The target is a cysteine-rich repeat protein from Roseibium.

Target sequence: MQILRLLSTILAIGTFWIFADASTPAHADMMAACKSEIESKCNGVRKGRGRIAACLYAHPNSLSANCASEVEKLSNSRTTKAVIPSGVWKLSGSQYEGDLIKACGGDARKLCPGVSGNNRNLACLYSRSNQISGTCKQTAEAVMKLLR

Starting minibinder: MSPEERLIRRVAKRLGIPPEELRKELENAKNGREQAEAFLRVLKRVIKERGLEGTEEAKRRKATIAIIAEHLLAGGTITKKFVEFVEWFYIPD

Computed backbone of the complex, before any changes:
Amino acid sequence: MQILRLLSTILAIGTFWIFADASTPAHADMMAACKSEIESKCNGVRKGRGRIAACLYAHPNSLSANCASEVEKLSNSRTTKAVIPSGVWKLSGSQYEGDLIKACGGDARKLCPGVSGNNRNLACLYSRSNQISGTCKQTAEAVMKLLR
Amino acid sequence: MSPEERLIRRVAKRLGIPPEELRKELENAKNGREQAEAFLRVLKRVIKERGLEGTEEAKRRKATIAIIAEHLLAGGTITKKFVEFVEWFYIPD
């Protein structure tokens, strides 16, 4: 009984110190940390709507350690996940995987070379939605709507 | 222009309101918590007045304001780097 109370008190103190020390939780450093990767892997991706974040998520093995840390913070944020259509996170294992692969496989090979995984391929295609074929775009939009 | 004014203009454009409406909500905010509350009040008013509840666009606007509010509630300030982050990742050109 007393040991459990002591452990709970220690966790609360530790949580308070972490929160009190977070004077500038830094989404602000992502631009500097990921500038090279944005320019090399996300060239032509339009700003906003989570598109650059989705592009970086799609290329985990191309990120420097600092950039990967920033992308991981965004990938674990509920607010970041909400800006990107939830179908990006839910595609793998869904009944729509095959339909997306059929409609978008060519676009993925052309625009997303070296991207592994169906969620990451959909993230890459989402980030480049102004560059994909009409068939892929229609299918991807329908699948993302169905996977809400 | 200051980072705060830059953010006000970008968010006001995103919400479809005059920048003055947002600036007025922020002018008496004395700390990050009050700034976060001002952003959230304006968002709630816009969504209600325009009947945007439940739309995908409203969901994305909520996410943009939430990231600003989370930053401010965690003790962050409105710096040039933060405003650039919001512009690059959340607010369309």
């Amino acid at each position: 009984m007393q040991i459990l109370r002591l452990l709970s008190t220690i966790l609360a103190i530790g949580t308070f110190w972490i929160f009190a020390d977070a004077s500038t939780p830094a989404h602000a450093d992502m631009m500097a940390a990921c500038k090279s990767e944005i320019e090399s892997k996300c060239n032509g991706v339009r700003k906003g709507r989570g598109r650059i974040a989705a592009c970086l998520y799609a290329h985990p093995n191309s990120l420097s350690a600092n950039c990967a840390s920033e992308v991981e913070k965004l990938s674990n944020s509920r607010t970041t996940k909400a800006v990107i259509p939830s179908g990006v996170w839910k595609l793998s294992g869904s009944q729509y995987e095959g339909d997306l692969i059929k409609a978008c496989g060519g676009d993925a090979r052309k625009l997303c070379p070296g991207v592994s995984g169906n969620n990451r391929n959909l993230a890459c295609l989402y980030s480049r939605s102004n560059q994909i074929s009409g068939t892929c775009k229609q299918t991807a939009e329908a699948v993302m709507k169905l996977l809400r | 222009m200051s980072p705060e004014e830059r953010l006000i203009r970008r968010v006001a454009k995103r919400l479809g309101i005059p920048p003055e409406e947002l600036r007025k909500e922020l002018e008496n905010a004395k700390n990050g918590r009050e700034q976060a509350e001002a952003f959230l009040r304006v968002l709630k008013r816009v969504i209600k007045e325009r009947g945007l509840e439940g739309t995908e666009e409203a969901k994305r606007r909520k996410a943009t304001i939430a990231i600003i509010a989370e930053h401010l509630l965690a003790g962050g300030t409105i710096t040039k780097k933060f405003v650039e982050f919001v512009e690059w990742f959340y607010i369309p050109d």

Nothing here has been measured in an assay: the structures and all effects on binding are a model's predictions.

The first variant puts H71F into helix 4 of the binder, and it ranks worse than the starting design. The model cannot confidently place either sequence on the target, so there are no reliable contacts to explain the difference. The starting design remains the current lead.

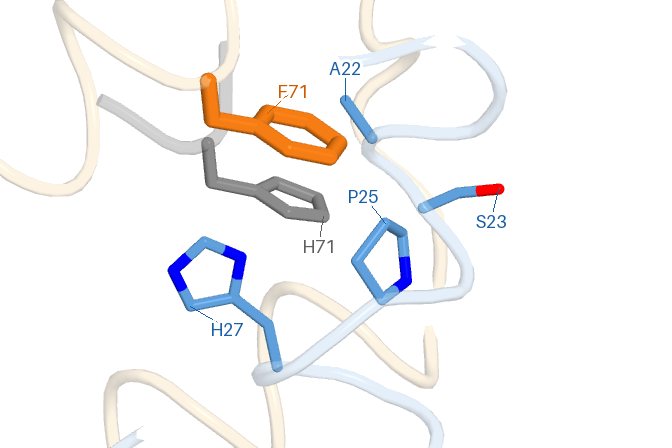
H71F, with the old side chain in gray, the new one in orange, and target residues Ala22, Ser23, Pro25 and His27 in blue. In every panel, a dashed line is a polar contact in that particular model; the text counts only contacts that most of the models share.

A74W, further along helix 4, also ranks worse. It replaces a methyl group with a large indole ring, but the binder still has no well-defined position on the target, so the cause is unclear. Ala74 stays.

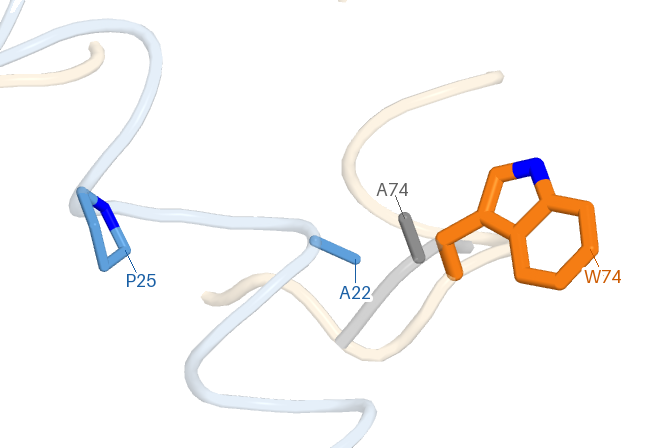
The binder's A74W mutation, shown with target Ala22 and Pro25.

With R60H, earlier in the same helix, the design is expected to be a stronger binder. The model now settles on a pose, in which His60 rests against target Arg49 and Val83. One plausible reading is that the positive charge of Arg60 is unwelcome beside the target's arginine, whereas a shorter, mostly neutral histidine suits both that residue and the valine. There is no trustworthy Arg60 pose to check this against. R60H is carried forward.

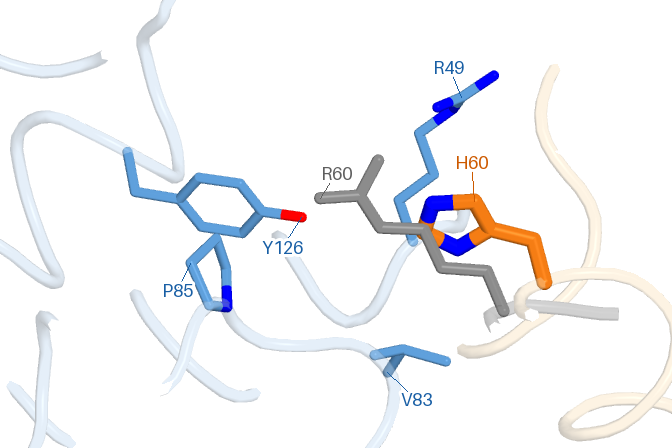
R60H with target Arg49, Val83, Pro85 and Tyr126.

Next comes I67F in helix 4, and the modelled interface deteriorates. Both isoleucine and phenylalanine lie against target His27, so the ring finds no new partner. Elsewhere, target Met31 exchanges its contact with binder Phe89 for one with Phe85, and binder Pro92 meets target Arg49. The bulkier side chain may be disturbing how neighbouring helix 5 sits. The mutation is dropped.

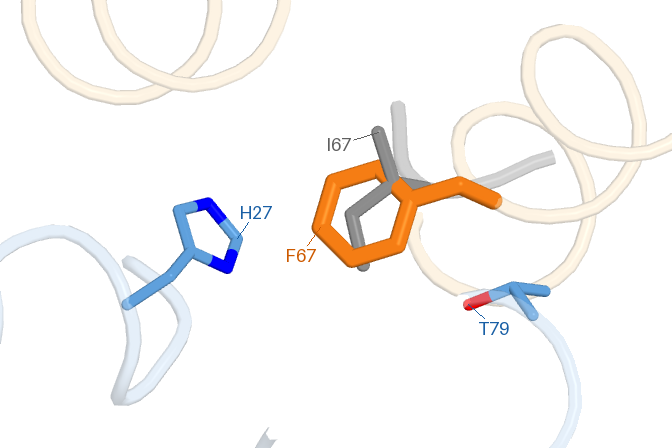
I67F alongside His27 and Thr79 of the target.

A variant combining E84Y and F89L, both in helix 5, ranks far worse than the current lead, and the model no longer docks it with confidence. In the lead, binder Glu84 only grazes target Met31. Binder Phe89, however, sits in a hydrophobic pocket formed by target Met30, Met31, Ile52, Ala53, Leu56 and Leu74, and its backbone hydrogen bonds to that of target Gly50. A leucine too small to fill this pocket is the likelier culprit, although the paired mutations cannot be separated. Neither is kept.

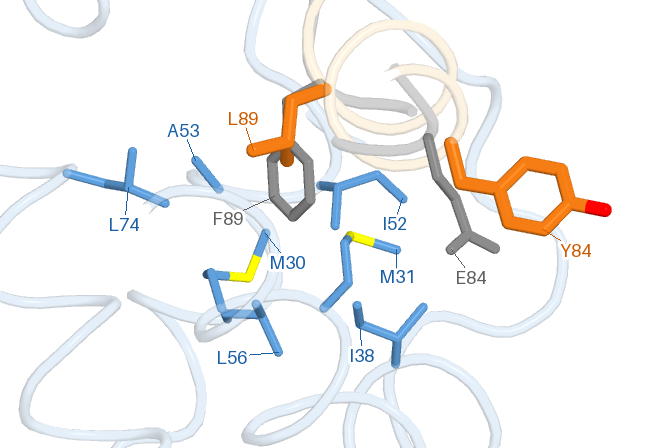
F89L and E84Y, with target residues including Met30, Met31, Ile52 and Leu74.

H71F is tried again, now on top of R60H, and ranks about the same as the current lead. His71 touches target Pro25, while Phe71 has no lasting contact with the target. That suggests the proline contact is worth little in this pose. The lead keeps its histidine.

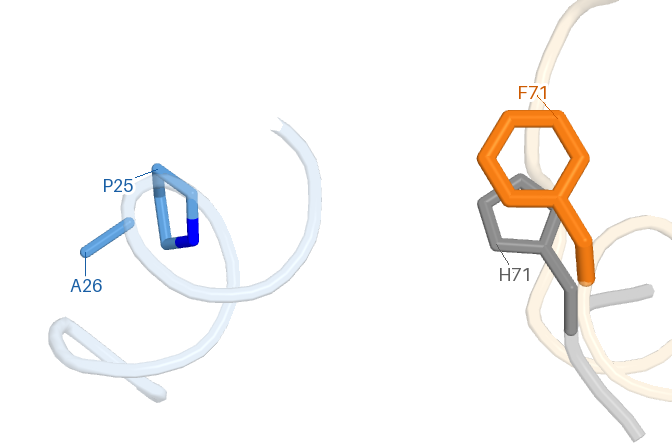
H71F shown with target Pro25 and Ala26.

E84M alone leaves the modelled interface essentially as good as before. Like the glutamate, the methionine merely brushes target Met31, so the extra hydrophobicity buys no real packing, and it is not adopted. This tolerance fits the idea that F89L causes the trouble in the earlier pair, though methionine is no direct test of tyrosine at position 84.

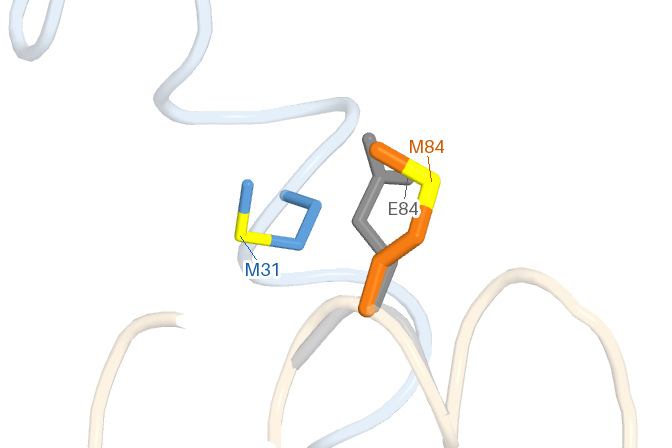
E84M and target Met31, with the old binder superimposed on the new pose.

Making K59E in helix 4 together with Y90F in helix 5 improves the modelled interface. Binder Lys59 lies against target Ala82 and hydrogen bonds to its backbone, whereas Glu59 has no consistent partner. Binder Tyr90 contacts target Thr79 and hydrogen bonds to Thr79 and Thr80, while Phe90, lacking the hydroxyl, leans on target Val83. Binder Phe85 and Phe89 also lose touch with target Leu74.

With so much lost, the contacts do not readily explain the gain. A nonpolar ring may suit the valine, or the added negative charge may suit a site that includes target Arg46, Lys47 and Arg49. Both mutations join the current lead, with the credit unresolved.

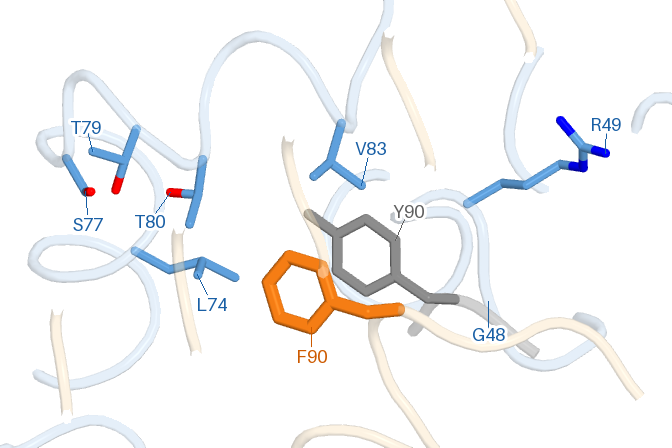
Y90F amid target residues including Leu74, Thr79, Thr80 and Val83.

G54E, in a binder loop, paired with H71F gives what is expected to be a weaker binder. Position 54 makes no persistent contact as either glycine or glutamate, and both rings at position 71 meet target Pro25. The visible loss is between binder Phe85 and target Ala28. Replacing a loop glycine can strain the backbone, but H71F has also ranked worse once before, so either could be responsible. Both are discarded.

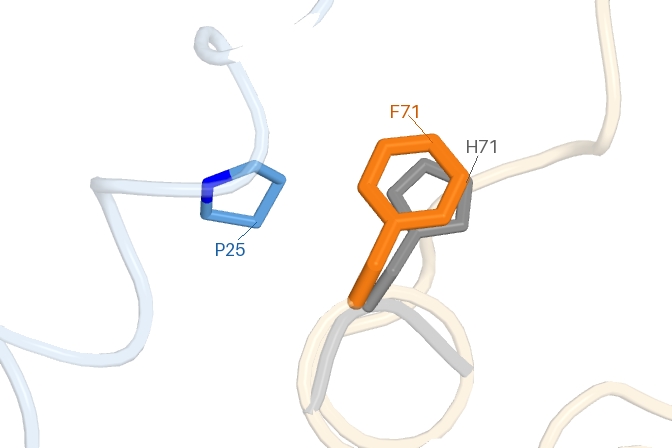
H71F next to target Pro25.

H71W likewise ranks worse than the current lead. The tryptophan keeps histidine's contact with target Pro25 and extends to Ala28, while binder His60 gains a hydrogen bond to target Arg49. These additions do not account for the decline, a reminder that touching more of the target need not make a better design. His71 is retained.

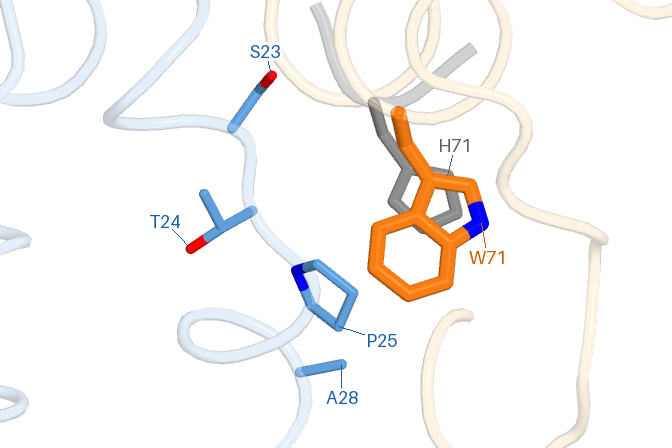
H71W with target Ser23, Thr24, Pro25 and Ala28.

The variant with I67E in helix 4 and K81E in helix 5 is expected to be a much stronger binder. Where Ile67 simply rests against target His27 and Thr80, Glu67 hydrogen bonds to target His27 and Thr79. A carboxylate is a natural acceptor for a histidine NH and a threonine hydroxyl. Meanwhile, binder Lys81's salt bridge to target Asp29 disappears, and Glu81 only skims target Ala28 and Met31.

The binder also shifts on the target. Its Phe85 leaves target Ala28 and regains Leu74, and its Trp88 and Phe89 both reach target Ile38. The new hydrogen bonds may help seat the aromatic residues, or losing the salt bridge may free helix 5 to move; this variant cannot say which. Both mutations are carried forward.

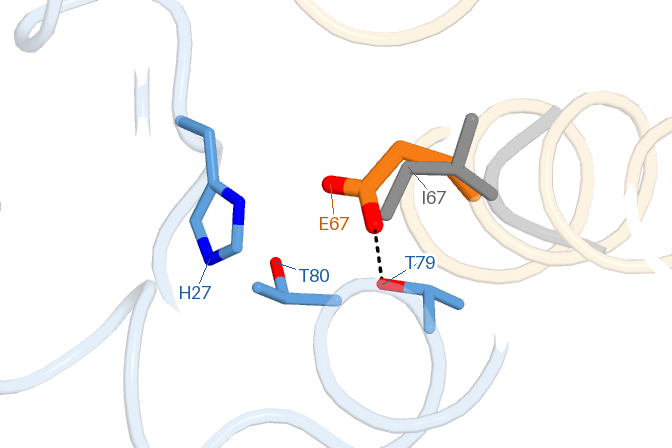
I67E with target His27, Thr79 and Thr80.

E70N, one turn further along helix 4, ranks better than this new lead. Glu70 contacts target Leu7 and forms a salt bridge with target Arg78, whereas Asn70 has only glancing contact with target Ile18, Phe19 and Asp21. The contacts alone would not suggest an improvement. Perhaps a short, neutral amide is easier to accommodate near the aspartate and the hydrophobic residues, and the salt bridge repays little of the cost of shedding water. E70N becomes part of the current lead.

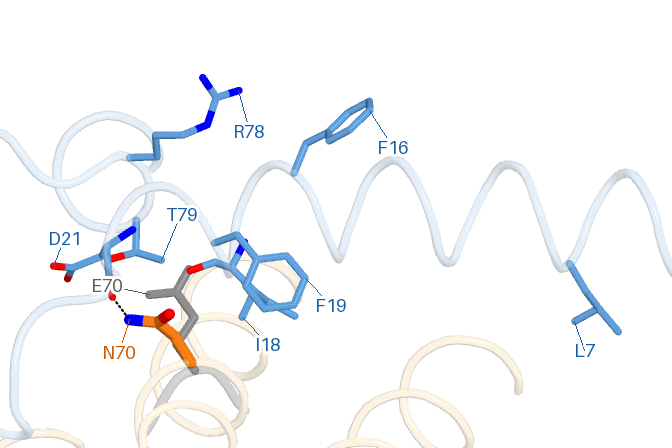
E70N with target residues including Leu7, Ile18, Phe19, Asp21 and Arg78.

G76Y, in the loop between binder helices 4 and 5, makes no appreciable difference to the ranking. Glycine has no stable contact here and tyrosine reaches target Ala26, but binder Glu67 loses its hydrogen bond to target His27. The gain and the loss may offset each other. Gly76 stays.

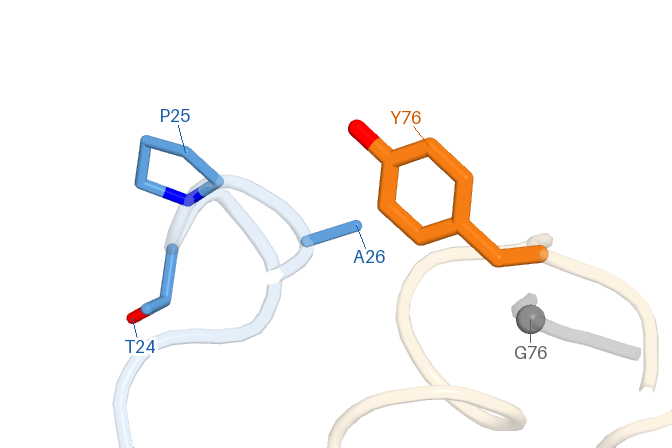
G76Y beside target Thr24, Pro25 and Ala26.

E57Q with A66I, both in helix 4, also ranks level with the current lead. Gln57 gives up the salt bridge that Glu57 makes with target Arg49. Ala66 lightly touches target Trp17, Ile18 and Thr79, while the larger Ile66 sits firmly against Thr79. Binder Phe89 also loses contact with target Met31. Better packing in one place could be compensating for these losses, or all the effects could be small. The pair is not kept.

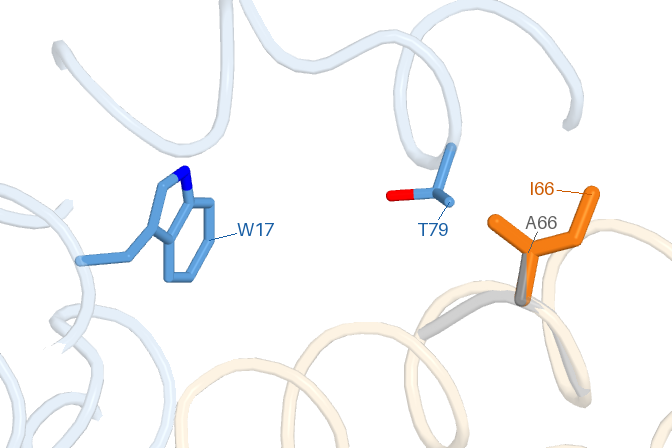
A66I with Trp17 and Thr79 of the target.

With E67D, the modelled interface deteriorates sharply. The lead's Glu67 hydrogen bonds to target His27 and Thr79 and lies along the threonine, but with aspartate the model finds no convincing placement for the binder. The charge is unchanged and the side chain is just one methylene shorter, which suggests that reach and geometry matter here. Aspartate's lower preference for helices may contribute too. The lead is unchanged.

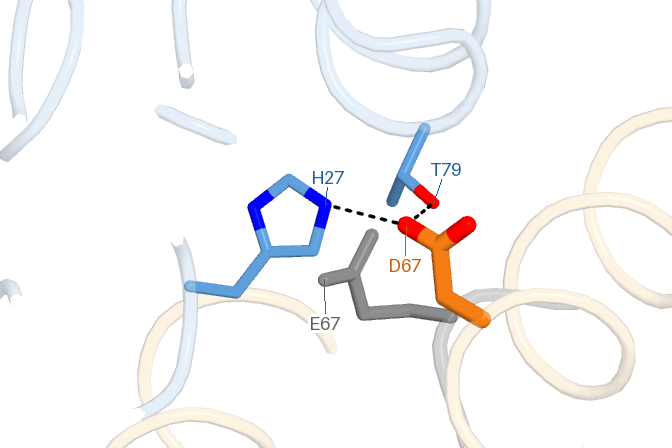
E67D shown with target His27 and Thr79.

E67L is expected to be a far weaker binder than the current lead. Leucine still touches target Thr79, but its side chain cannot hydrogen bond to that residue or to His27. Further away, binder Phe89 loses target Ile38, and binder Arg14 comes close to target Arg49, bringing like charges together. Since leucine is comfortable in helices, the missing polar interactions are a likelier cause than poor helix formation. Glu67 stays.

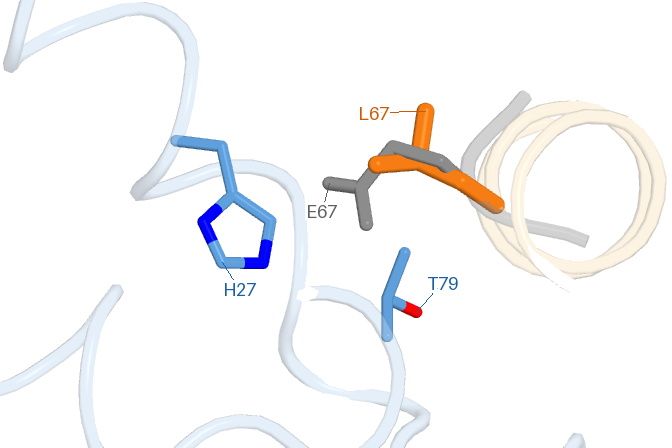
E67L shown with target His27 and Thr79.

Combining K62A and E67M in helix 4 also ranks far worse. Position 62 is marginal either way, with lysine grazing target Trp17 and alanine grazing target Thr15 and Ile18. Met67 is long enough to lie against target His27 and Thr79, but it lacks glutamate's hydrogen bonds, and the salt bridge from binder Asp93 to target Arg46 is lost as well. K62A may play a part, but the result agrees with the single mutations at position 67, which point to a need for both length and an acceptor group. Neither mutation is adopted.

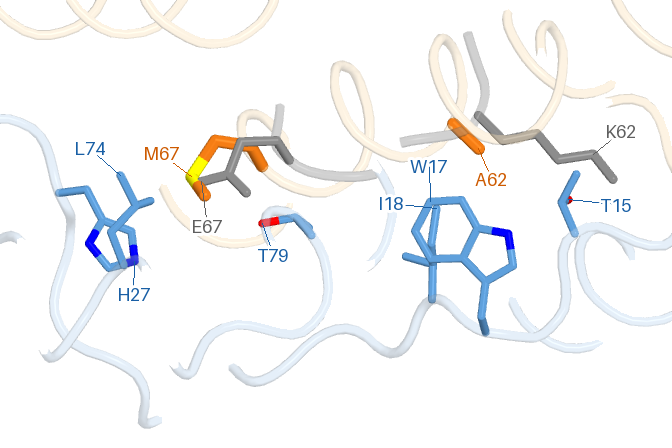
E67M and K62A, with target residues including Thr15, Trp17, Ile18, His27 and Thr79.

F89Y adds a hydroxyl to a ring in helix 5, and the modelled interface deteriorates greatly. Phe89 is surrounded by target Met30, Met31, Ile38, Ile52, Ala53, Leu56 and Leu74. Of these, Tyr89 keeps only Ala53 and Leu74, and it now lies against target Gly50 and Thr80. It hydrogen bonds to Thr80 and adds a backbone hydrogen bond with target Arg49 to the existing one with Gly50. Binder Trp88 loses target Ile38, while binder Lys62 and Phe85 pick up target Phe16 and Ala28, respectively. The pocket probably cannot accommodate the hydroxyl, so the ring moves, and the new contacts fail to replace its hydrophobic packing. Phe89 is retained.

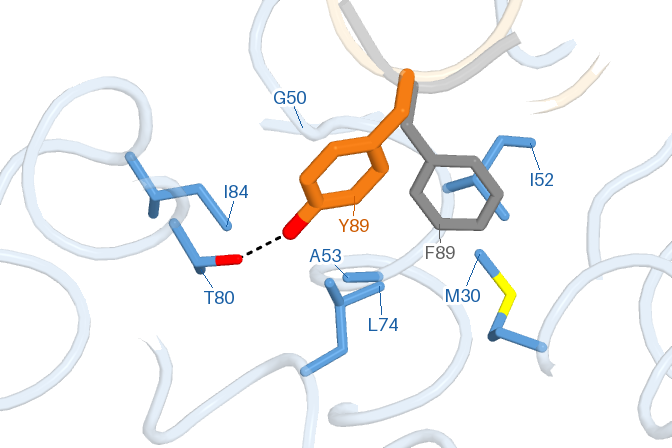
F89Y with target residues including Met30, Gly50, Ile52, Ala53, Leu74 and Thr80.

The best design overall carries K59E, R60H, I67E, E70N, K81E and Y90F. It ranks far better than the starting design, and its interface is predicted with confidence.

Final sequence: MSPEERLIRRVAKRLGIPPEELRKELENAKNGREQAEAFLRVLKRVIKERGLEGTEEAEHRKATIAEIANHLLAGGTITKEFVEFVEWFFIPD

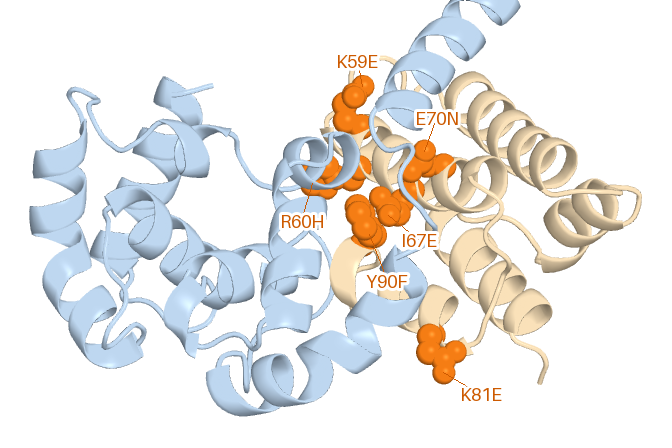
The whole final complex, with the target in pale blue, the binder in pale orange, and side chains that differ from the start as orange spheres.

For this target, the predictions favor an aromatic face on binder helix 5, centred on a phenylalanine at position 89 that fills the hydrophobic pocket. Around it, binder Phe85 covers target His27, Met30 and Leu74; Trp88 covers target Met31, Ile38, Lys47 and Ile52; and Phe90 covers target Thr79 and Val83. The backbones of binder residues 88 and 89 hydrogen bond to target Gly48 and Gly50. Positions 85 and 88 are never mutated, so their importance is inferred from the structure alone.

On helix 4, the predictions favor glutamate at 67 to reach target His27 and Thr79, histidine over arginine at 60 beside target Arg49, and asparagine over glutamate at 70. Binder Glu57 and Asp93 pair with target Arg49 and Arg46, though the former bridge appears dispensable when A66I is present.

They disfavor tyrosine at 89, probably leucine there too, and a shorter or nonpolar replacement for Glu67. Larger aromatic residues at binder positions 71, 74 and 76 bring no predicted benefit in any variant tried.